Substitutions in an antibody Fv directed at a DUF2383 domain-containing protein

Target, a DUF2383 domain-containing protein from Alphaproteobacteria: MDKAMALAHLALAERHIARGYEHLASQTRIVANLENAGHDTAMAQSLLETFRDIQRIHLADRDRIKRELAAFPGHS

Starting Fv, heavy chain (HC) and light chain (LC): VH: QVQLVESGGGVVQPGRSLRLSCAASGFTFSGATMHWVRQAPGKGLEWVAVIRSNGSEEYSVDSVKGRFTISRDNSKNTLFLQMNSLRAEDTAVYYCAKQSLTSNASIILSVWGQGTTVTVSS VL: QSVLTQPPSVSAAPGQKVTISCSGSSSIIGGRLMSWYQQLPGTAPKLLIYDDSKRPSGIPDRFSGSKSGTSTTLGITGLQTGDEADYYCGTGDIVTSAWVFGGGTKLTVL

Backbone model:
């Protein structure tokens, strides 16, 4: 992988991370609102855990790409 | 009424083990993320560990990694902390705490137990 | 050391106002909602303020919270001797649930 391609992949990973935090925020509000209204939260909590798992994958992917970028000798 | 009650504290020599328990009631334990927090004598609160509701993932502070294991038994509404290779610096009051989600997409430690005291002394 | 910094102590007379600061990086303070915990002598901590400024049921309105830049602040007005306690700011990572507390502030009511 050359440096330009790695930088493009990093930009994509950062977009996935931003979108993932939006999903987490939205789903967290849904769970809290259901709980406050006395409704069952099981399905909403299961989806929240799925969003956490996906976000961990995106964060790990960004960290891997950052390590690859740090290994380049300064070429462009 | 949401309630957490810790037990299993005591006085032990360095290098020994203790297992702490936290009995939960008044909420759906299997749906809640749970924490251990400790406080050494005269010191501040230090977060120790967290476990997800289904037990699938846990995190801990670096100073206890490899020595402490957080676990849960959802059928008994009980949270555990297995503490191995205890050191004098592990001397503290140990609290269990229930995580809650807010409607503004944040997490808080909403309910705390009374604590159980661990003293590691030779 | 904690990544959240609080003054070790503050003091004021009964009836007065005090503020307790909690400072940290912009990624923590500016990126997360903060909570405050009160620990009365010899007792467990309890939630005092959440989401920067909201009070749980049963917490009187003389307790307040605010945030500006890289600092969050607990305010207490109309101080009473029963407010002598340790106060901690805290927050958690919504992805991992890993938690952090400030070092704590001892409030003395003189």
């Amino acid at each position: 992988m050359d440096k330009a391609m790695a930088l493009a992949h990093l930009a994509l990973a950062e977009r996935h991370i931003a979108r993932g935090y939006e999903h987490l925020a939205s789903q967290t509000r849904i769970v809290a609102n259901l709980e406050n209204a006395g409704h069952d939260t099981a399905m909403a909590q299961s989806l929240l855990e799925t969003f956490r798992d996906i976000q961990r994958i995106h964060l790990a992917d960004r960290d891997r790409i950052k390590r690859e970028l740090a290994a380049f000798p300064g070429h462009s | 009424q949401v309630q957490l009650v810790e037990s299993g504290g005591g006085v032990v020599q360095p290098g020994r083990s203790l297992r702490l328990s936290c009995a939960a009631s008044g909420f759906t334990f299997s749906g809640a993320t749970m924490h251990w927090v400790r406080q050494a004598p005269g010191k501040g609160l230090e977060w120790v560990a967290v476990i997800r509701s289904n037990g699938s993932e846990e995190y801990s502070v670096d100073s206890v990694k490899g020595r402490f294991t957080i676990s849960r038994d959802n059928s008994k509404n009980t949270l555990f902390l297995q503490m191995n290779s205890l050191r004098a610096e592990d001397t503290a009051v140990y609290y269990c705490a229930k995580q809650s989600l807010t409607s503004n997409a944040s997490i808080i430690l909403s309910v705390w137990g009374q604590g159980t005291t661990v003293t590691v002394s030779s | 050391q904690s990544v959240l910094t609080q003054p070790p102590s503050v003091s004021a007379a009964p009836g007065q106002k005090v503020t307790i600061s909690c400072s940290g990086s912009s990624s923590i303070i500016g990126g997360r909602l903060m909570s405050w915990y009160q620990q009365l002598p010899g007792t467990a901590p309890k939630l005092l303020i959440y989401d920067d400024s909201k009070r749980p049921s049963g917490i009187p309105d003389r307790f307040s919270g605010s945030k500006s830049g890289t600092s969050t602040t607990l305010g207490i007005t109309g101080l009473q001797t029963g407010d002598e306690a340790d106060y901690y700011c805290g927050t958690g990572d919504i992805v991992t649930s890993a938690w952090v507390f400030g070092g704590g502030t001892k409030l003395t009511v003189l």

All structures and binding outcomes described here are computational predictions, not measurements. Numbering is sequential along each chain and follows no antibody scheme.

The site is largely helical. In CDR-H3, HC Leu101 rests against target Thr28 and Val31, and HC Ala105 against target Ala25 and Thr28. In CDR-L3, LC Ile94 contacts target Tyr21 and makes a backbone hydrogen bond to target Arg52, while LC Val95 meets target Tyr21, Gln55 and Leu59. CDR-H2 faces mixed charges, with salt bridges from HC Arg52 to target Glu49 and from HC Glu57 to target Arg56. This design is the first running best.

Round 1. If we introduce HC A105L, the predicted result is looser binding. Alanine fits its methyl group against target Ala25 and Thr28, whereas the leucine variant cannot be placed reliably on the target. There is probably little room for a longer side chain so close to the helix, and alanine stays.

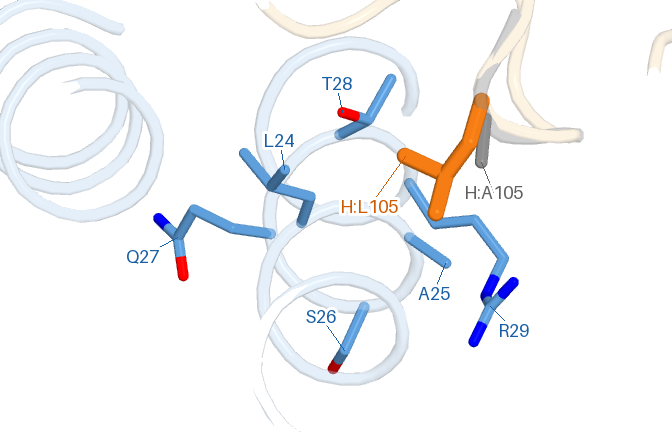
HC A105L overlaid on the earlier pose near target Ala25 and Thr28, with the old side chain gray, the new one orange and target residues blue. Throughout, dashed lines are the polar contacts of just the one model drawn; the discussion ignores those that don't recur across predictions.

Round 2. The LC V95W variant is expected to bind more weakly than the running best. Valine lies among target Tyr21, Gln55 and Leu59, but tryptophan yields no dependable model of the complex. The indole may be too bulky for this space, and the substitution is dropped.

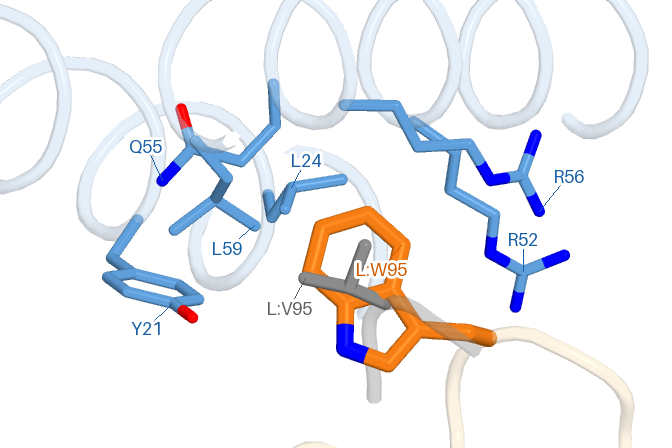
LC V95W beside target Tyr21, Gln55 and Leu59.

Round 3. In mutant HC E57K, predicted binding is preserved. Glutamate packs against target Arg56 and forms a salt bridge with it, but also sits near the negative target Asp53. Lysine gives up these interactions and brings its own positive charge near target Arg56. The gains and losses may roughly cancel, and the running best keeps glutamate.

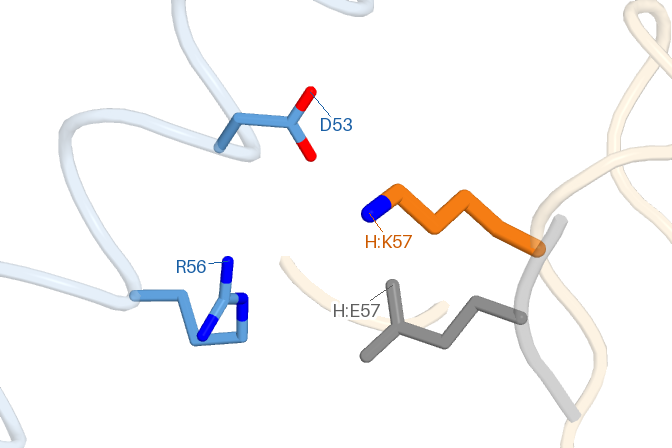
HC E57K with target Asp53 and Arg56.

Round 4. If we introduce HC R52N, modelled binding holds steady. The HC arginine contacts target Glu49 and Arg52 and pairs with the former, while lying near the positive charges of target Arg52 and Arg56. Asparagine only grazes target Glu49. Relief from repulsion plausibly offsets the lost salt bridge. The substitution is not retained.

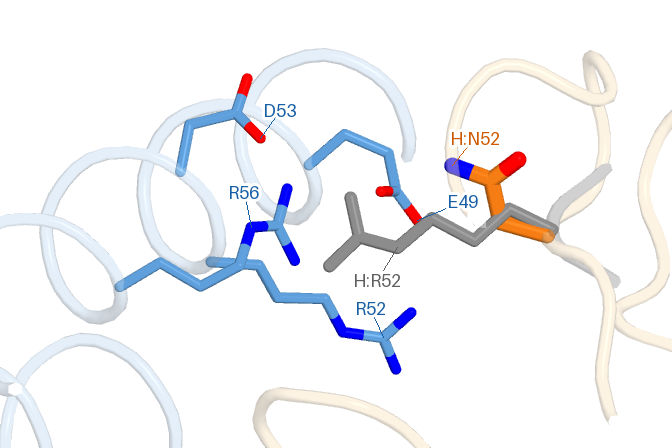
HC R52N facing target Glu49, Arg52, Asp53 and Arg56.

Round 5. The HC S53Y variant is predicted to bind more strongly than the running best. Serine makes no consistent contact with the target, whereas tyrosine lies against target Gln45 and Glu49. Both polar side chains have methylene groups that an aromatic ring can cover, so added packing is a likely explanation. HC S53Y is carried forward.

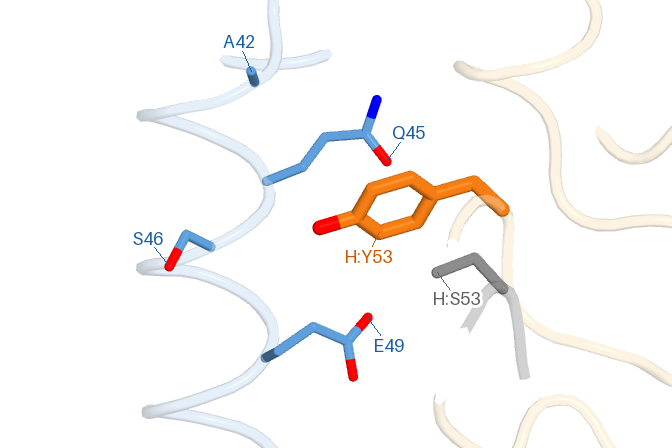
HC S53Y near target Ala42, Gln45, Ser46 and Glu49.

Round 6. In mutant HC T102F, predicted binding is greatly diminished. Threonine only brushes target Thr28 and Ala32, and with phenylalanine the binding mode becomes uncertain. Light contact need not mean spare room: the ring may collide with the helix or disturb the shape of CDR-H3. Threonine is kept.

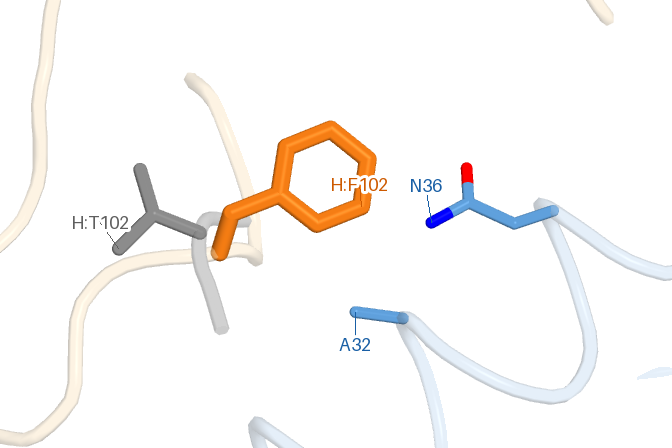
HC T102F with target Ala32 and Asn36.

Round 7. If we introduce HC Y53G, we can expect looser binding. Glycine has no side chain to replace the tyrosine's packing against target Gln45 and Glu49, and elsewhere a salt bridge between HC Lys98 and target Glu35 disappears. As with serine, the position no longer engages the target steadily, which suggests that reach matters here. Tyrosine stays.

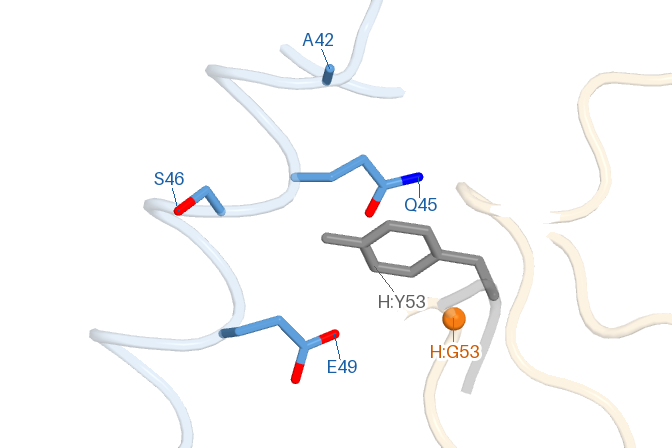
HC Y53G beside target Gln45 and Glu49.

Round 8. The HC R52A variant shows predicted binding on par with the running best. Alanine loses the salt bridge to target Glu49 and the packing against target Arg52, but also removes a positive charge from beside two target arginines. LC Val95 gains a backbone hydrogen bond to target Arg56. The HC arginine seems to add little on balance, though it remains in place.

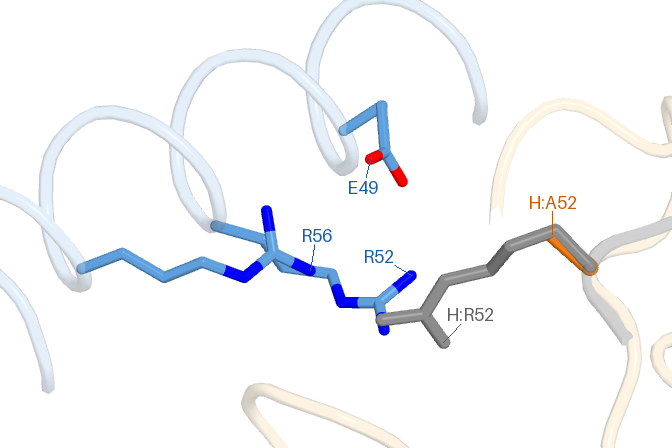
HC R52A with target Glu49, Arg52 and Arg56.

Round 9. In mutant HC A105H, computed binding is diminished. The alanine contacts with target Ala25 and Thr28 give way to a complex too uncertain to interpret. Histidine and leucine differ in polarity yet both fare worse than alanine, which points to size as the shared problem. Alanine is retained.

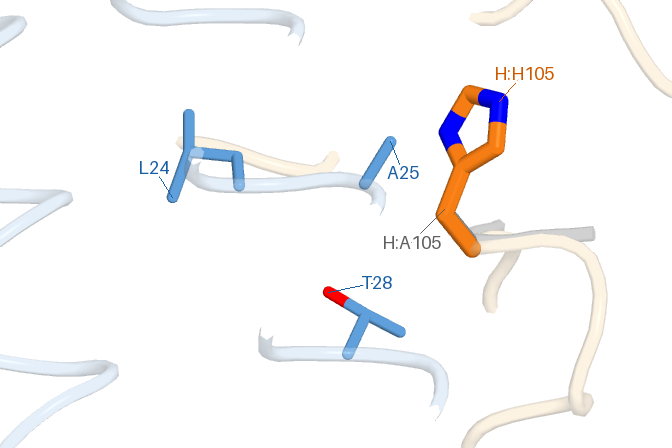
HC A105H near target Leu24, Ala25 and Thr28.

Round 10. If we introduce HC L101V and HC A105V together, the prediction is much looser binding. The original pair covers target Ala25, Thr28 and Val31, and the variant has no reliable placement. Valine could be too short at the first position and too wide at the second, but this round cannot separate the effects. Neither substitution is kept.

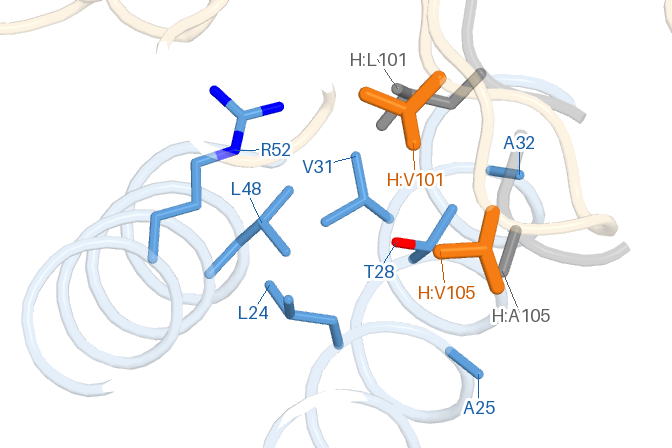
HC L101V and HC A105V with target Ala25, Thr28, Val31 and Leu48.

Round 11. The HC R52Q variant is expected to bind about as well as the running best. Neutral glutamine trades the salt bridge with target Glu49 for a hydrogen bond to target Arg52. HC Tyr53 also gains a hydrogen bond to the backbone of target Gln45, and LC Val95 a backbone hydrogen bond to target Arg56. These bonds bring no clear net benefit, so arginine stays.

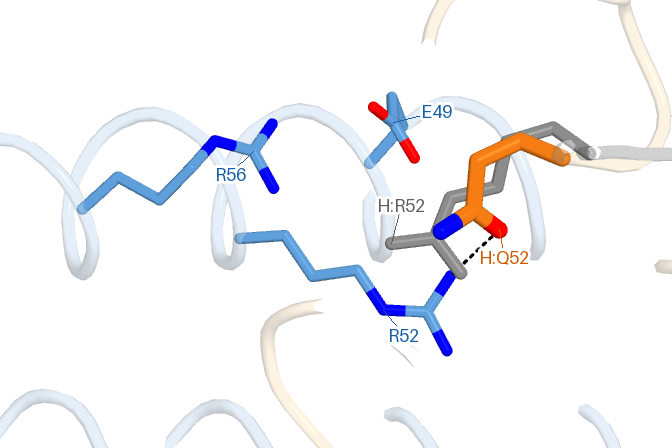
HC R52Q facing target Glu49, Arg52 and Arg56.

Round 12. In the double mutant HC S103R and HC A105T, predicted binding is sharply diminished. Beforehand, serine skims target Arg29 and alanine sits against target Ala25 and Thr28; afterwards, no trustworthy arrangement emerges. The new arginine might be repelled by target Arg29, and threonine might crowd the helix, but neither cause is isolated. Both substitutions are discarded.

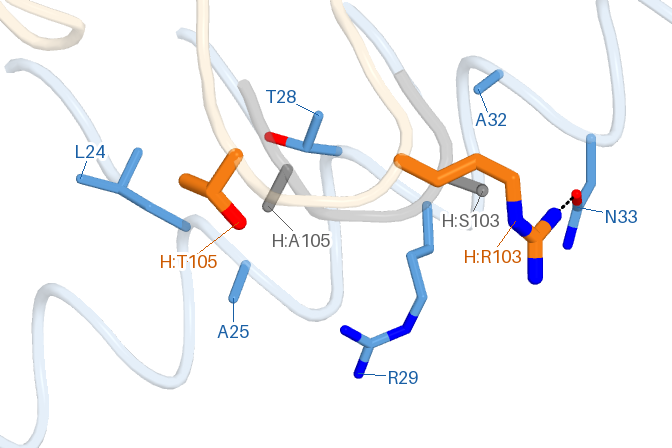
HC S103R and HC A105T beside target Ala25, Thr28, Arg29 and Ala32.

Round 13. If we introduce HC E57K again, now alongside HC Tyr53, the predicted result is tighter binding. Here glutamate pairs with target Arg56 but lies near two acids, target Glu49 and Asp53. Lysine forms salt bridges with both, which apparently outweighs its proximity to target Arg56. Those bridges are absent in round 3, where the only sequence difference is HC Ser53, so the tyrosine may help position the loop. HC E57K joins the running best.

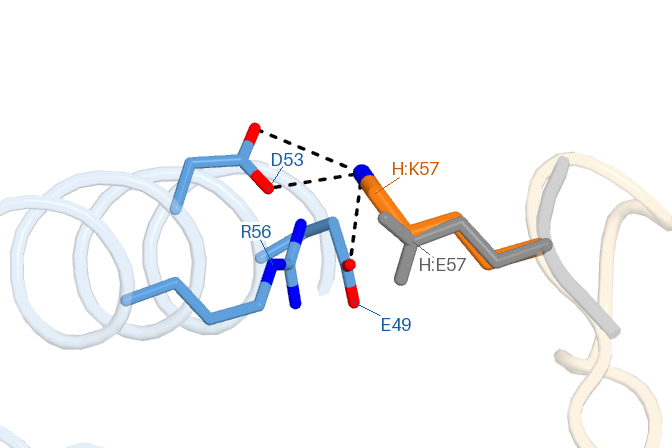
HC E57K with target Glu49, Asp53 and Arg56.

Round 14. The HC S103M variant is predicted to bind on par with the running best. In this background, serine makes a backbone hydrogen bond to target Arg29. Methionine instead lays its flexible side chain against target Ala32 and Asn33. The exchange of a polar contact for packing looks about even, and it is not carried forward.

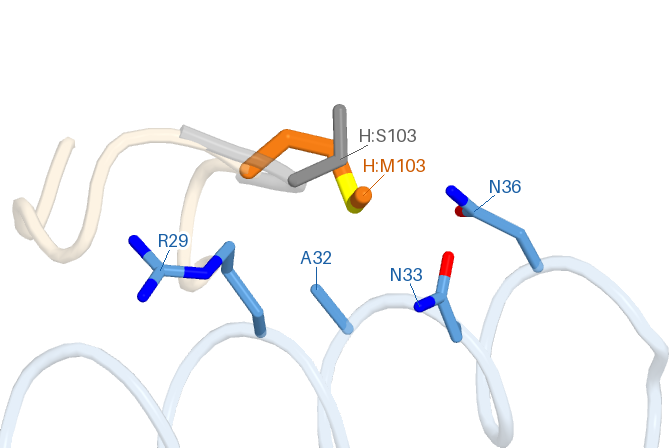
HC S103M near target Arg29, Ala32, Asn33 and Asn36.

Round 15. In the double mutant LC V95A and LC S97K, modelled binding is greatly diminished. In the running best, valine contacts target Tyr21, Gln55 and Arg56, and serine just reaches target Arg52. The variant's position on the target is unresolved. Alanine may leave a gap, and lysine may be repelled by the target arginines, although their shares of the loss are unknown. Neither is retained.

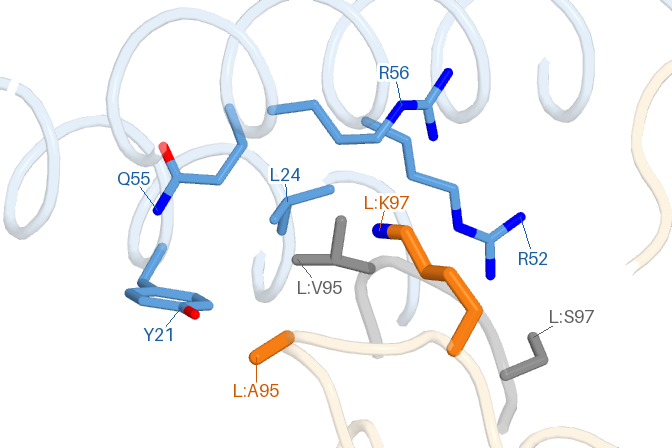
LC V95A and LC S97K overlaid on the earlier pose, with target Tyr21, Arg52, Gln55 and Arg56.

Round 16. If we introduce HC L101F and HC S103T, we can expect tighter binding. Phenylalanine keeps leucine's contacts with target Thr28 and Val31, extends to target Ala32 and Leu48, and makes a backbone hydrogen bond to target Glu35. Threonine loses serine's backbone hydrogen bond and only lightly meets target Arg29, Ala32, Asn33 and Asn36. Elsewhere, HC Ala105 gains contact with target Arg29, and HC Lys98 loses its salt bridge to target Glu35. Wider hydrophobic coverage is a plausible source of the gain, but the result belongs to the pair, and both are carried forward.

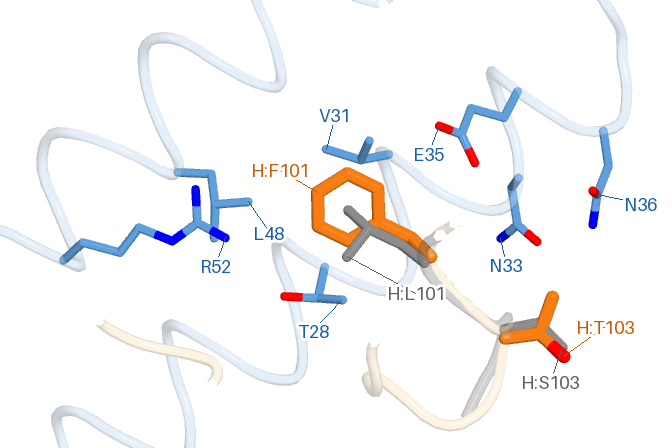
HC L101F and HC S103T with target Thr28, Val31, Asn33, Glu35 and Leu48.

Round 17. The HC F101V variant is predicted to bind far more weakly than the running best. Valine still meets target Thr28, Val31 and Ala32, but the contact with target Leu48 and the hydrogen bond to target Glu35 are gone. HC Lys57 also loses its salt bridge to target Glu49. With HC Thr103 unchanged, the loss traces to HC position 101, where valine seems too short to span the patch. Phenylalanine stays.

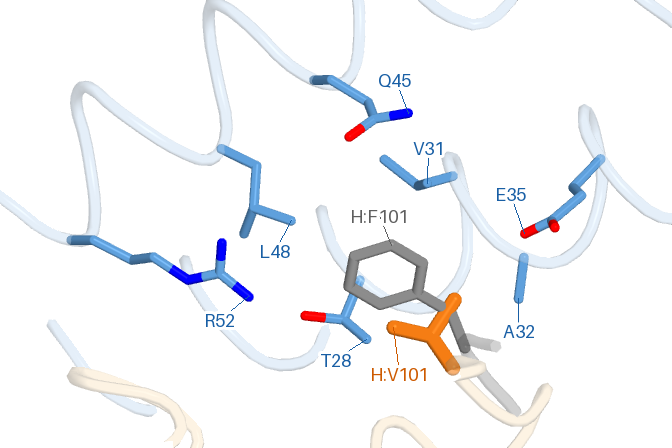
HC F101V beside target Thr28, Val31, Ala32, Glu35 and Leu48.

The best design overall comes from round 16. It carries HC S53Y, E57K, L101F and S103T with an unchanged LC. Its interface is modelled with confidence, and its predicted binding is far stronger than that of the starting Fv.

Final Fv: VH: QVQLVESGGGVVQPGRSLRLSCAASGFTFSGATMHWVRQAPGKGLEWVAVIRYNGSKEYSVDSVKGRFTISRDNSKNTLFLQMNSLRAEDTAVYYCAKQSFTTNASIILSVWGQGTTVTVSS VL: QSVLTQPPSVSAAPGQKVTISCSGSSSIIGGRLMSWYQQLPGTAPKLLIYDDSKRPSGIPDRFSGSKSGTSTTLGITGLQTGDEADYYCGTGDIVTSAWVFGGGTKLTVL

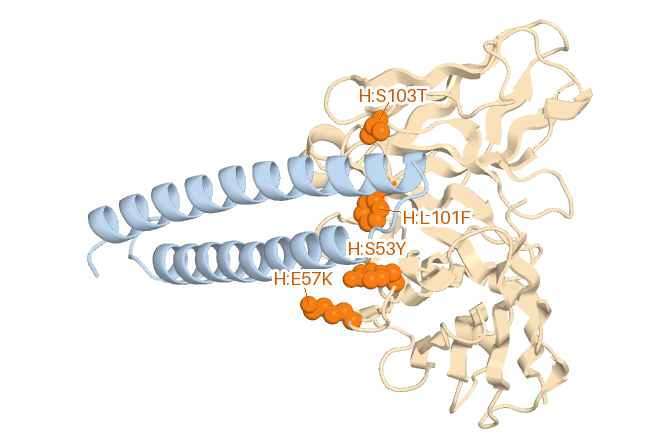
The final complex, with the target pale blue, the binder pale orange and the side chains that differ from the start as orange spheres.

Against this target, the predictions favor a large hydrophobic side chain at HC position 101, where phenylalanine, accompanied by HC Thr103, covers target Thr28, Val31, Ala32 and Leu48. They favor a very small one at HC position 105, where alanine lies against target Ala25, Thr28 and Arg29. In CDR-H2, they favor HC Tyr53 against target Gln45 and, once that tyrosine is present, HC Lys57 paired with target Glu49 and Asp53. The aliphatic LC Ile94 and Val95 cover target Tyr21, and backbone hydrogen bonds link LC Ile94 to target Arg52 and HC Gly31 to target Gln45.

HC position 52 tolerates alanine, asparagine or glutamine despite the lost salt bridge, and HC position 103 accepts methionine in place of serine. The predictions disfavor enlarging HC Ala105, placing phenylalanine at HC position 102, shortening HC position 101 to valine, removing the ring of HC Tyr53, and putting tryptophan at LC position 95. Shrinking LC Val95 and adding positive charge near target arginines at HC position 103 or LC position 97 also look unfavorable, although that evidence comes only from paired substitutions.